# Designing an antibody Fv against an AlpA family transcriptional regulator from Vibrionaceae

Target: MGASSKTNLELDRIVREEERRAITAVSRTQAWRLEKRGQFPQRVKLGGSHAVGWRLSEIMAWVESRGAGHE

Starting Fv, numbered sequentially along each chain: VH: EVQLVQSGAEVKKPGESLRISCKGSGYTSPVEYFTWVRQMPGKGLEWMGRILLVYSVTNYSPSFQGHVTISADKSISTAYLQWSSLKASDTAMYYCARTIEGGSYNLGYWGQGTLVTVSS VL: DIQMTQSPSSLSASVGDRVTITCRASQSIDSFLNWYQQKPGKAPKLLIYAASSLQSGVPSRFSGSGSGTDFTLTISSLQPEDFATYYCQQYYDGNLWTFGQGTKVEIK

The predicted pose of the binder on its target:
């Protein structure tokens, strides 16, 4: 157990647009605008040229920051 | 204010191990990344990788994967860069950097650098 | 991998000159581009993010433009403190950020 937190993230994985949208409730257009400003988890390129996704751990950290009242 | 304080300069021989550190303070967001950047003498900047502190999740540059270890201690807001066996080619300035608060990937905060010299 | 190529590698200029530095990405990165300034012996300093957004505390003589593959950093009237090396950096791909090789701005 060398990892910091295990809650809901014991197995990290890549999520694609449909699942990312379901988790974050942020539209594709808004996610893109926020990411450009550095205010949304960064997409990563997948093998196969143009495919992208997000690391679940980064998505969940972002979600937690919305619910923590840190704004 | 956000501050990044790196450990002091190191003089090492090839084959030795080393861990250098970067302690952050003044950050209030749970989305906290530490980024390591190498600058070899007289050369440009090279992204080595980053770590998301809250979950200790790392992304390595392919050039550094397997050659260094990036880790963190969340309880003291500290990131580490570690070599198990240094080479002369590891001689460089090593910077840690952080994004602007709010989850930005813009490296707005930089440590003072740690000079690592590896020579026989 | 997304390669970043800066032009020129170095330039000589006088105080008051307009200086233009370009950066080309090997594929479209939209506007996911930062510019940094580095003076000898110092850590880099963020100037521009998102291709054209001026970082807080950076003088308005600095500006960035471009999207897609071609980007420009402009210093409208070069000041003595602007002699430094400038780097572009893409953050389009979260697996690998890359810097340009740098552009050294020297006093003429």
């Amino acid at each position: 157990m060398g990892a910091s937190s295990k809650t809901n993230l014991e197995l990290d994985r890549i999520v694609r647009e449909e699942e990312r949208r379901a988790i974050t409730a942020v539209s594709r257009t808004q996610a893109w605008r926020l990411e450009k400003r550095g205010q949304f988890p960064q997409r990563v390129k997948l093998g196969g040229s143009h495919a992208v996704g997000w690391r679940l751990s980064e998505i969940m950290a972002w979600v937690e920051s919305r619910g923590a009242g840190h704004e | 204010e956000v501050q990044l304080v790196q450990s002091g300069a190191e003089v090492k021989k090839p084959g030795e191990s080393l861990r250098i550190s970067c302690k952050g303070s003044g950050y209030t967001s749970p989305v906290e990344y530490f980024t390591w950047v190498r600058q070899m003498p007289g050369k440009g900047l090279e992204w080595m990788g980053r770590i998301l502190l809250v979950y200790s999740v790392t992304n390595y540059s392919p050039s550094f994967q397997g050659h260094v270890t990036i880790s963190a201690d969340k309880s003291i807001s500290t990131a580490y860069l570690q070599w198990s066996s240094l080479k002369a080619s590891d001689t460089a300035m090593y910077y840690c950097a952080r994004t602007i608060e709010g989850g930005s990937y813009n490296l707005g905060y930089w440590g003072q650098g740690t000079l690592v010299t590896v020579s026989s | 991998d997304i390669q970043m190529t800066q032009s020129p590698s170095s330039l000589s200029a006088s105080v008051g000159d307009r200086v233009t530095i370009t950066c080309r990405a090997s594929q479209s990165i939209d506007s996911f581009l930062n510019w940094y300034q580095q003076k000898p012996g110092k850590a880099p300093k963020l100037l521009i993010y998102a291709a054209s957004s001026l970082q807080s505390g950076v003088p308005s003589r600095f500006s960035g433009s471009g999207s897609g593959t071609d980007f420009t950093l402009t210093i409208s009237s070069l000041q003595p403190e602007d002699f430094a090396t400038y780097y572009c950096q893409q953050y389009y791909d979260g697996n690998l950020w890359t810097f340009g090789q740098g552009t050294k701005v020297e006093i003429k």

Every structure here, like every gain, loss or tie, is computed rather than measured.

## Heavy-chain Y55N

Does heavy-chain Y55N give the target a stronger partner than the baseline, our best design so far?

Prediction: no, a weaker one. In CDR-H2, Y55 rests against target L9, S57 and A61 and hydrogen-bonds to E64. The variant cannot be placed reliably, perhaps because asparagine is too small and polar to cover that patch.

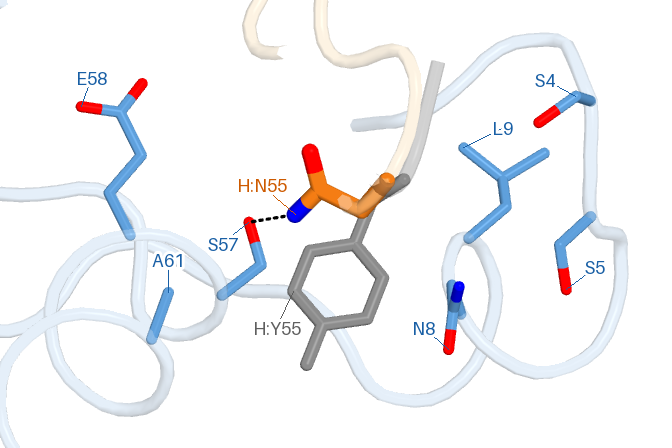
Heavy-chain Y55N near target L9, S57 and A61, with the old side chain gray, the new one orange and the target blue. Here and below, any dashes link polar atoms that lie close in one sampled model; the discussion ignores those that don't recur across predictions.

## Heavy-chain L53W + Y55F and light-chain D30W

If the baseline acquires these replacements, which way does binding move?

Prediction: downward, most likely. Heavy-chain L53 has no lasting contact, Y55F removes the hydroxyl that reaches target E64, and light-chain D30W in CDR-L1 removes a salt bridge partner for target K36. The new pose is uncertain, and no single replacement can be blamed.

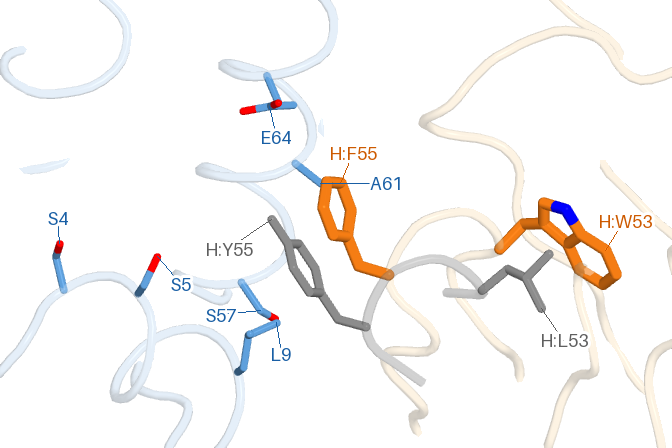
Heavy-chain Y55F + L53W near target L9, A61 and E64.

## Heavy-chain Y33K

With heavy-chain Y33K as the only difference, does binding stay the same?

Prediction: yes, roughly. In CDR-H1, tyrosine's hydrogen bond and packing with target E58 give way to a salt bridge. Nearby, heavy-chain L52 and Y55 add contacts while V57 and T58 lose target R55. The exchange seems even, and the baseline stays.

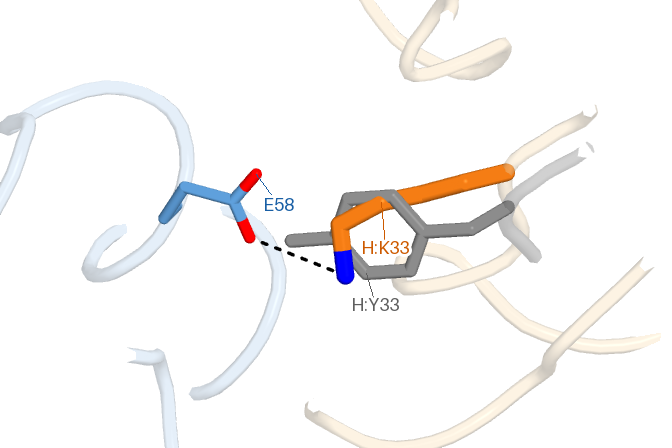
Heavy-chain Y33K beside target E58.

## Heavy-chain V54A

Does heavy-chain V54A make a stronger partner?

Prediction: no, an equivalent one. This CDR-H2 valine only grazes target A61, and alanine makes no lasting contact, so there is probably little to lose. The baseline keeps valine.

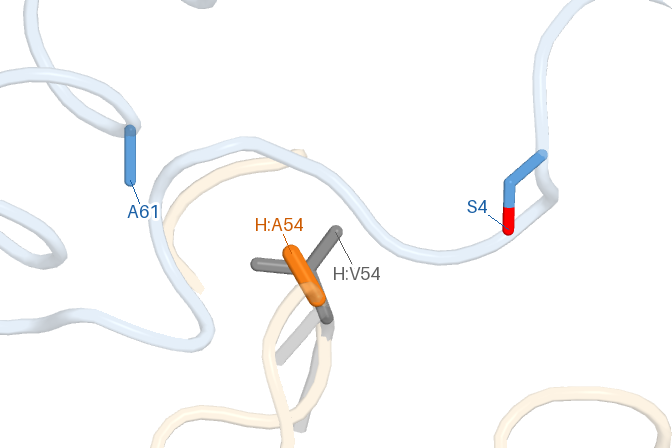
Heavy-chain V54A near target S4 and A61.

## Heavy-chain Y55R + S104D and light-chain G94Q

Where do these replacements take binding?

Prediction: probably down, with no dependable pose. Heavy-chain Y55 loses its ring, and S104 in CDR-H3 gains a charge beside target G38. Light-chain G94 in CDR-L3, which bonds backbone to backbone with target R43, loses glycine's flexibility. Any of these could be responsible.

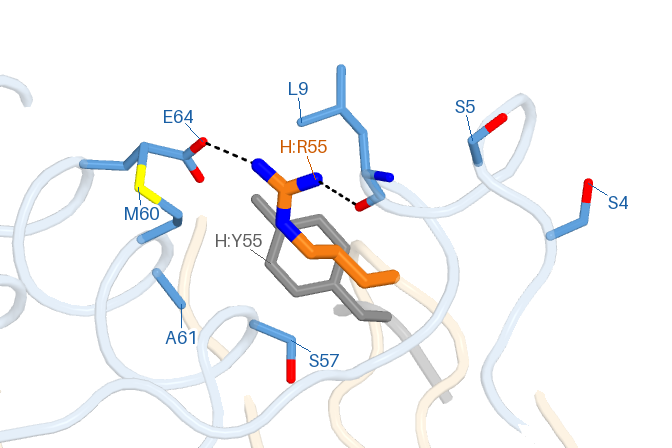
Heavy-chain Y55R near target L9, A61 and E64.

## Heavy-chain S29E + Y33M + S104A

Is binding unchanged with these replacements?

Prediction: yes, about the same. Heavy-chain position 29 loses a faint touch on target H70, M33 lies against E58 without tyrosine's hydrogen bond, and A104 only brushes G38. That bond appears dispensable, at least in this combination. None of the replacements is kept.

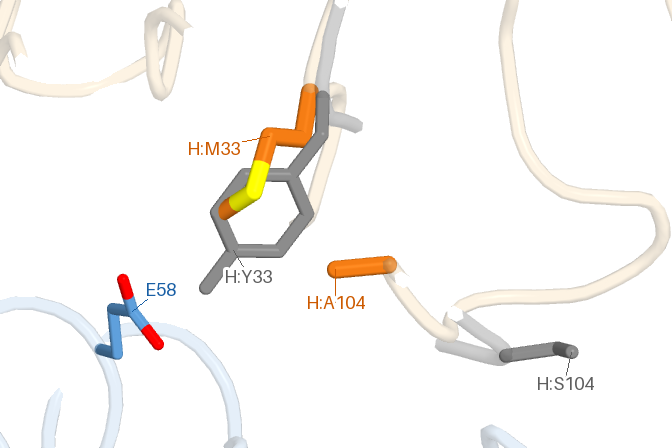
Heavy-chain S104A + Y33M with target E58, the old binder laid onto the new pose.

## Light-chain Y91I

Does the target get a stronger partner from light-chain Y91I?

Prediction: no, a weaker one. In CDR-L3, Y91 hydrogen-bonds to the backbone of target K36, while its own backbone bonds to Q42. Isoleucine has no hydroxyl for the K36 bond, which may explain why the variant finds no clear placement.

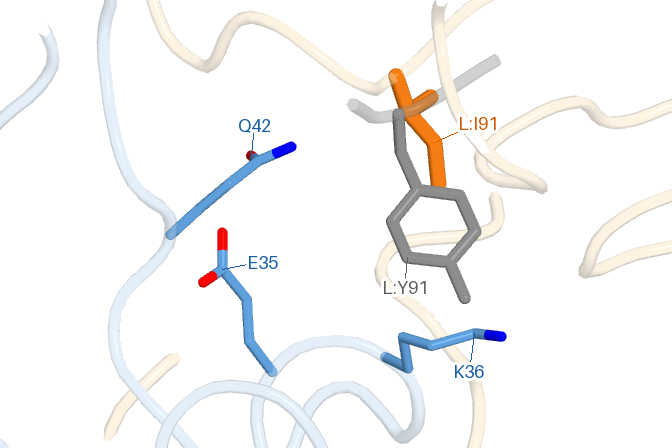
Light-chain Y91I near target E35, K36 and Q42.

## Heavy-chain V57L and light-chain F32E

Which direction does binding take with this pair?

Prediction: most likely downward, and the pose is unresolved. Heavy-chain V57 in CDR-H2 touches target R55, and light-chain F32 in CDR-L1 nestles against target W32, E35 and K36. Swapping that ring for an acid near E35 looks unfavorable, but the leucine could also contribute.

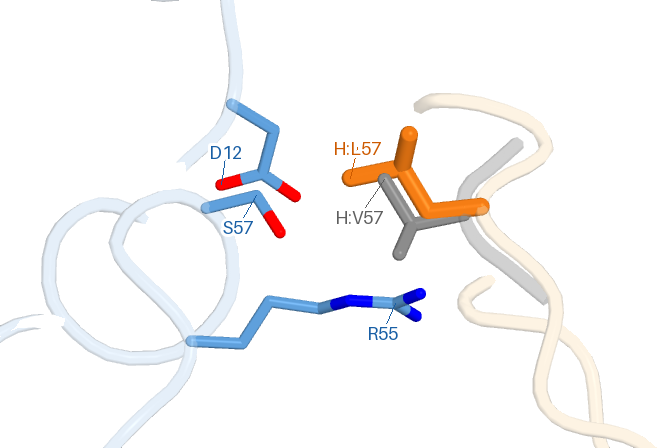
Heavy-chain V57L near target D12, R55 and S57, with the variant laid onto the baseline's pose.

## Heavy-chain Y33R

Does binding hold steady with heavy-chain Y33R alone?

Prediction: yes, more or less. Like lysine, arginine forms a salt bridge with target E58, while heavy-chain V57 and T58 let go of target R55. Charge pairing here seems to offer no net advantage, so tyrosine stays.

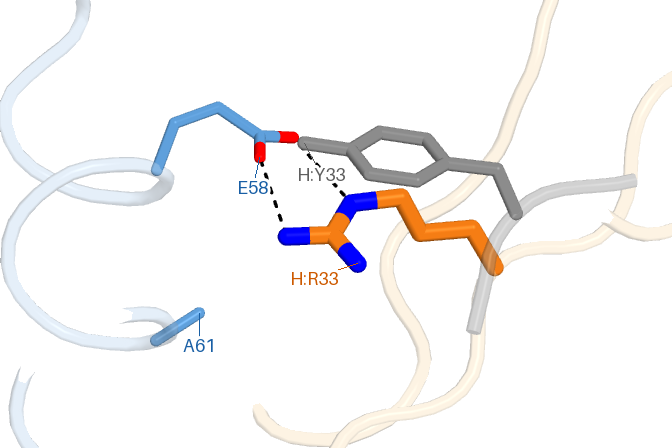
Heavy-chain Y33R near target E58 and A61.

## Heavy-chain Y55L

Is the heavy-chain Y55L variant a stronger partner?

Prediction: no, a weaker one, without a trustworthy pose. Leucine is hydrophobic but lacks tyrosine's flat ring and hydroxyl. Together with Y55N, this suggests that the patch around target L9 and A61 needs tyrosine's shape or reach.

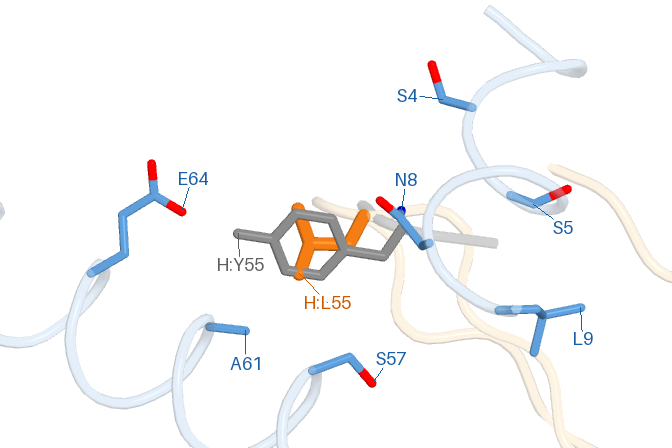
Heavy-chain Y55L near target L9, A61 and E64.

## Heavy-chain N59D

If the baseline takes on heavy-chain N59D, where does binding go?

Prediction: down, most likely. N59 in CDR-H2 hydrogen-bonds to target R55. Aspartate might be expected to form a salt bridge there, yet the variant has no settled pose. The contacts do not explain this.

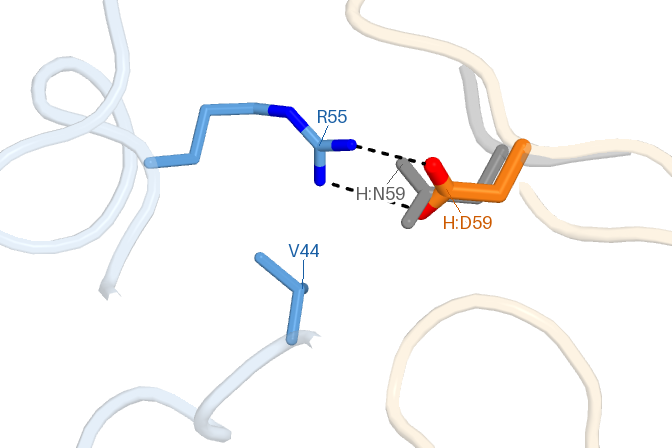
Heavy-chain N59D near target V44 and R55.

## Heavy-chain Y55N + G103D and light-chain D93N

Do these replacements leave binding where it is?

Prediction: no, it decreases, and the placement is unclear. Heavy-chain G103 in CDR-H3 skims target G38 and Q39, and light-chain D93 in CDR-L3 touches target K45. Y55N is unfavorable by itself, so we learn only that the other replacements fail to rescue it.

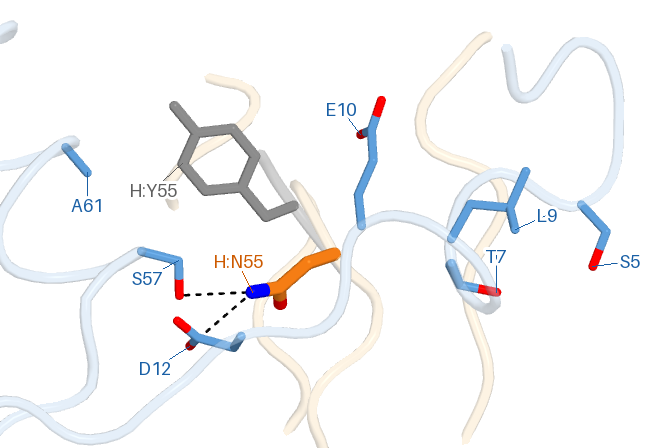
Heavy-chain Y55N near target L9, S57 and A61.

## Light-chain F32W

Does light-chain F32W offer the target a stronger partner?

Prediction: no, a weaker one. Phenylalanine fits against the helix carrying target W32, E35 and K36. Tryptophan is also aromatic, but its larger ring may crowd this spot, and no reliable pose emerges.

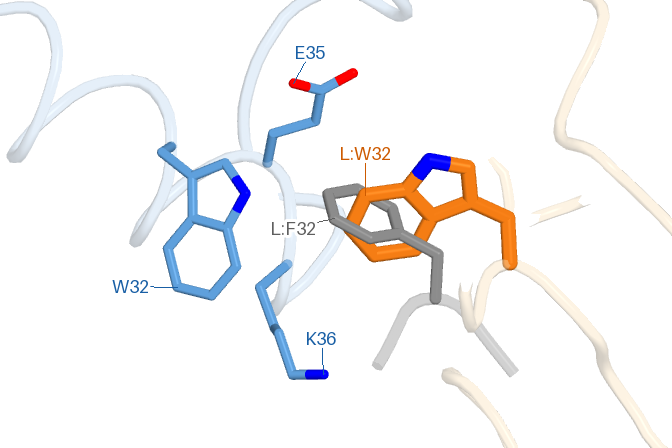
Light-chain F32W near target W32, E35 and K36.

## Light-chain D93W

Which way does light-chain D93W move binding?

Prediction: upward, by a large margin. Aspartate touches only target K45, whereas tryptophan spreads across R43, V44, K45 and V52, and light-chain L96 now meets K45 too. Although this loop surface carries positive charges, its valines and the carbon stems of its basic residues probably suit a broad ring. This variant becomes the baseline.

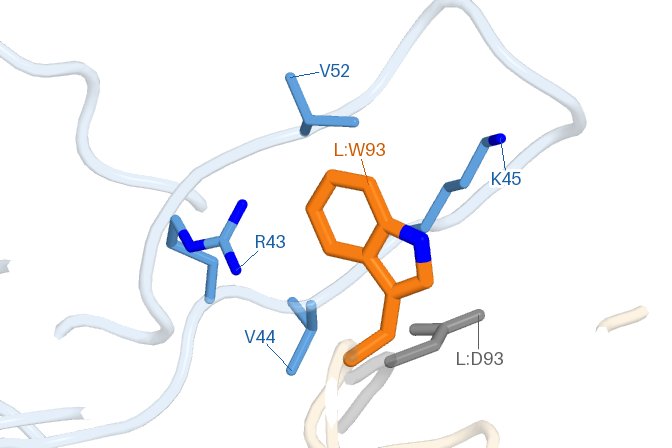
Light-chain D93W against target R43, V44, K45 and V52.

## Heavy-chain S56Q + Y105V and light-chain Y92F

With these as the only differences, does binding remain the same?

Prediction: no, it increases. Heavy-chain position 56 makes no lasting contact either way. In CDR-H3, V105 keeps target G38 and Q42 but gives up tyrosine's packing and hydrogen bond with F40. Light-chain F92 still rests on target W32 but loses a backbone bond to R43.

Elsewhere, heavy-chain S104 gains a bond to the backbone of target G38, P30 and N59 add packing, and R50 loses its bond to target Q42. The credit cannot be divided, and all the replacements enter the baseline.

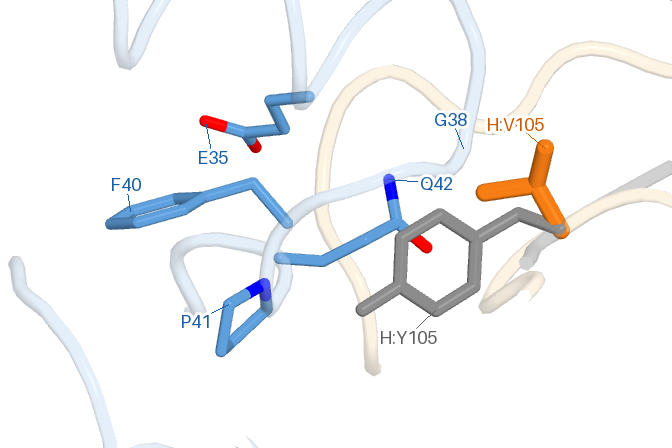
Heavy-chain Y105V near target G38, F40 and Q42.

## Light-chain Y49F + W93Y

Does light-chain Y49F + W93Y make a stronger partner?

Prediction: yes, a stronger one. At framework position 49, a hydrogen bond to target R37 becomes a glancing contact. Y93 covers target K45 and V52, less than tryptophan does. Meanwhile, the backbones of heavy-chain T58 and light-chain F92 regain bonds to target R55 and R43, respectively. A better overall fit may outweigh the losses, though neither replacement is tested alone. Both are carried forward.

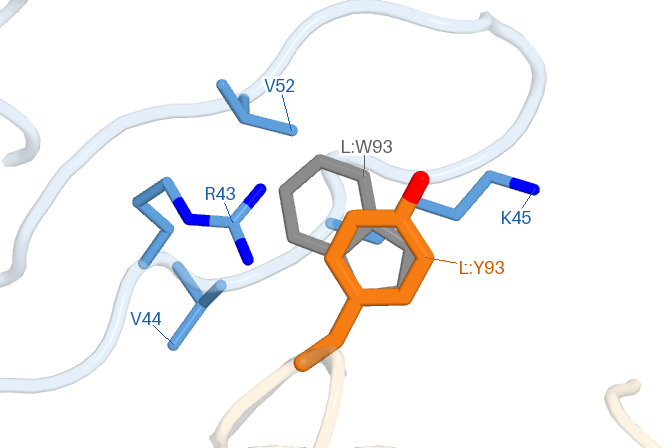
Light-chain W93Y near target R43, V44, K45 and V52.

## Heavy-chain R50F + S104E + V105E

Where does binding go if the baseline acquires these replacements?

Prediction: sharply downward, with no credible pose. R50F in CDR-H2 removes a salt bridge to target E58. S104E replaces a serine that bonds to the backbone of target G38 and F40, and V105E puts a charge where valine meets G38 and Q42. Losing the ion pair and crowding acids against this loop are both plausible causes.

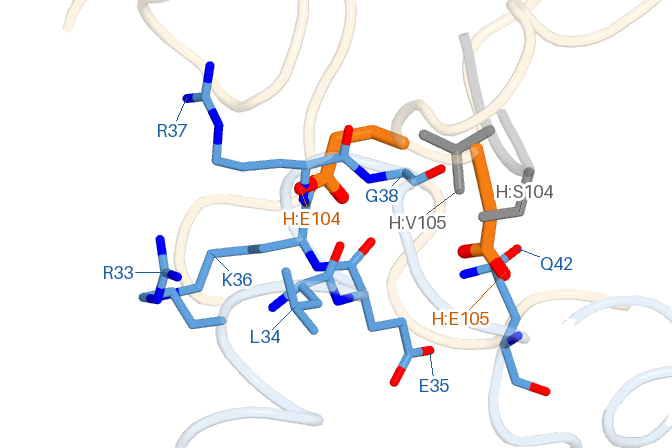
Heavy-chain V105E + S104E near target E35, G38 and Q42, with the variant laid onto the baseline's pose.

## What this target wants from a binder

The best design carries heavy-chain S56Q + Y105V and light-chain Y49F + Y92F + D93Y. It is predicted to bind far better than the start, with a confidently modelled interface.

Final Fv: VH: EVQLVQSGAEVKKPGESLRISCKGSGYTSPVEYFTWVRQMPGKGLEWMGRILLVYQVTNYSPSFQGHVTISADKSISTAYLQWSSLKASDTAMYYCARTIEGGSVNLGYWGQGTLVTVSS VL: DIQMTQSPSSLSASVGDRVTITCRASQSIDSFLNWYQQKPGKAPKLLIFAASSLQSGVPSRFSGSGSGTDFTLTISSLQPEDFATYYCQQYFYGNLWTFGQGTKVEIK

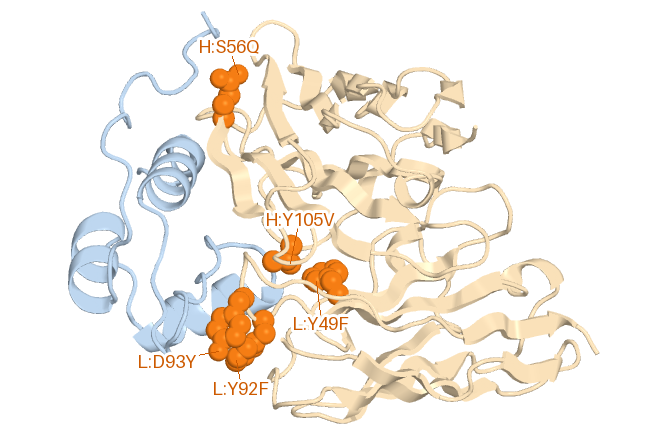
The final complex, with the target pale blue, the binder pale orange and side chains that differ from the start as orange spheres.

The predictions favor well-fitted aromatic rings. Light-chain position 93 gains most clearly, with tryptophan or, in the final combination, tyrosine over target K45 and V52. They also favor keeping heavy-chain Y55 against target L9 and A61, light-chain F32 against target W32, E35 and K36, and light-chain Y91 bonded to the backbone of target K36.

Among polar contacts, the modelled interface retains heavy-chain N59 at target R55, heavy-chain R50 at target E58, heavy-chain S104 at the target's G38 loop and light-chain D30 at target K36. Of these, only N59 is tested alone. Heavy-chain position 33 accepts tyrosine, lysine or arginine, and position 54 tolerates alanine.

The predictions argue against asparagine or leucine at heavy-chain 55, aspartate at heavy-chain 59, isoleucine at light-chain 91, tryptophan at light-chain 32, and heavy-chain R50F + S104E + V105E together. On this surface, they reward fit more than simply matching opposite charges.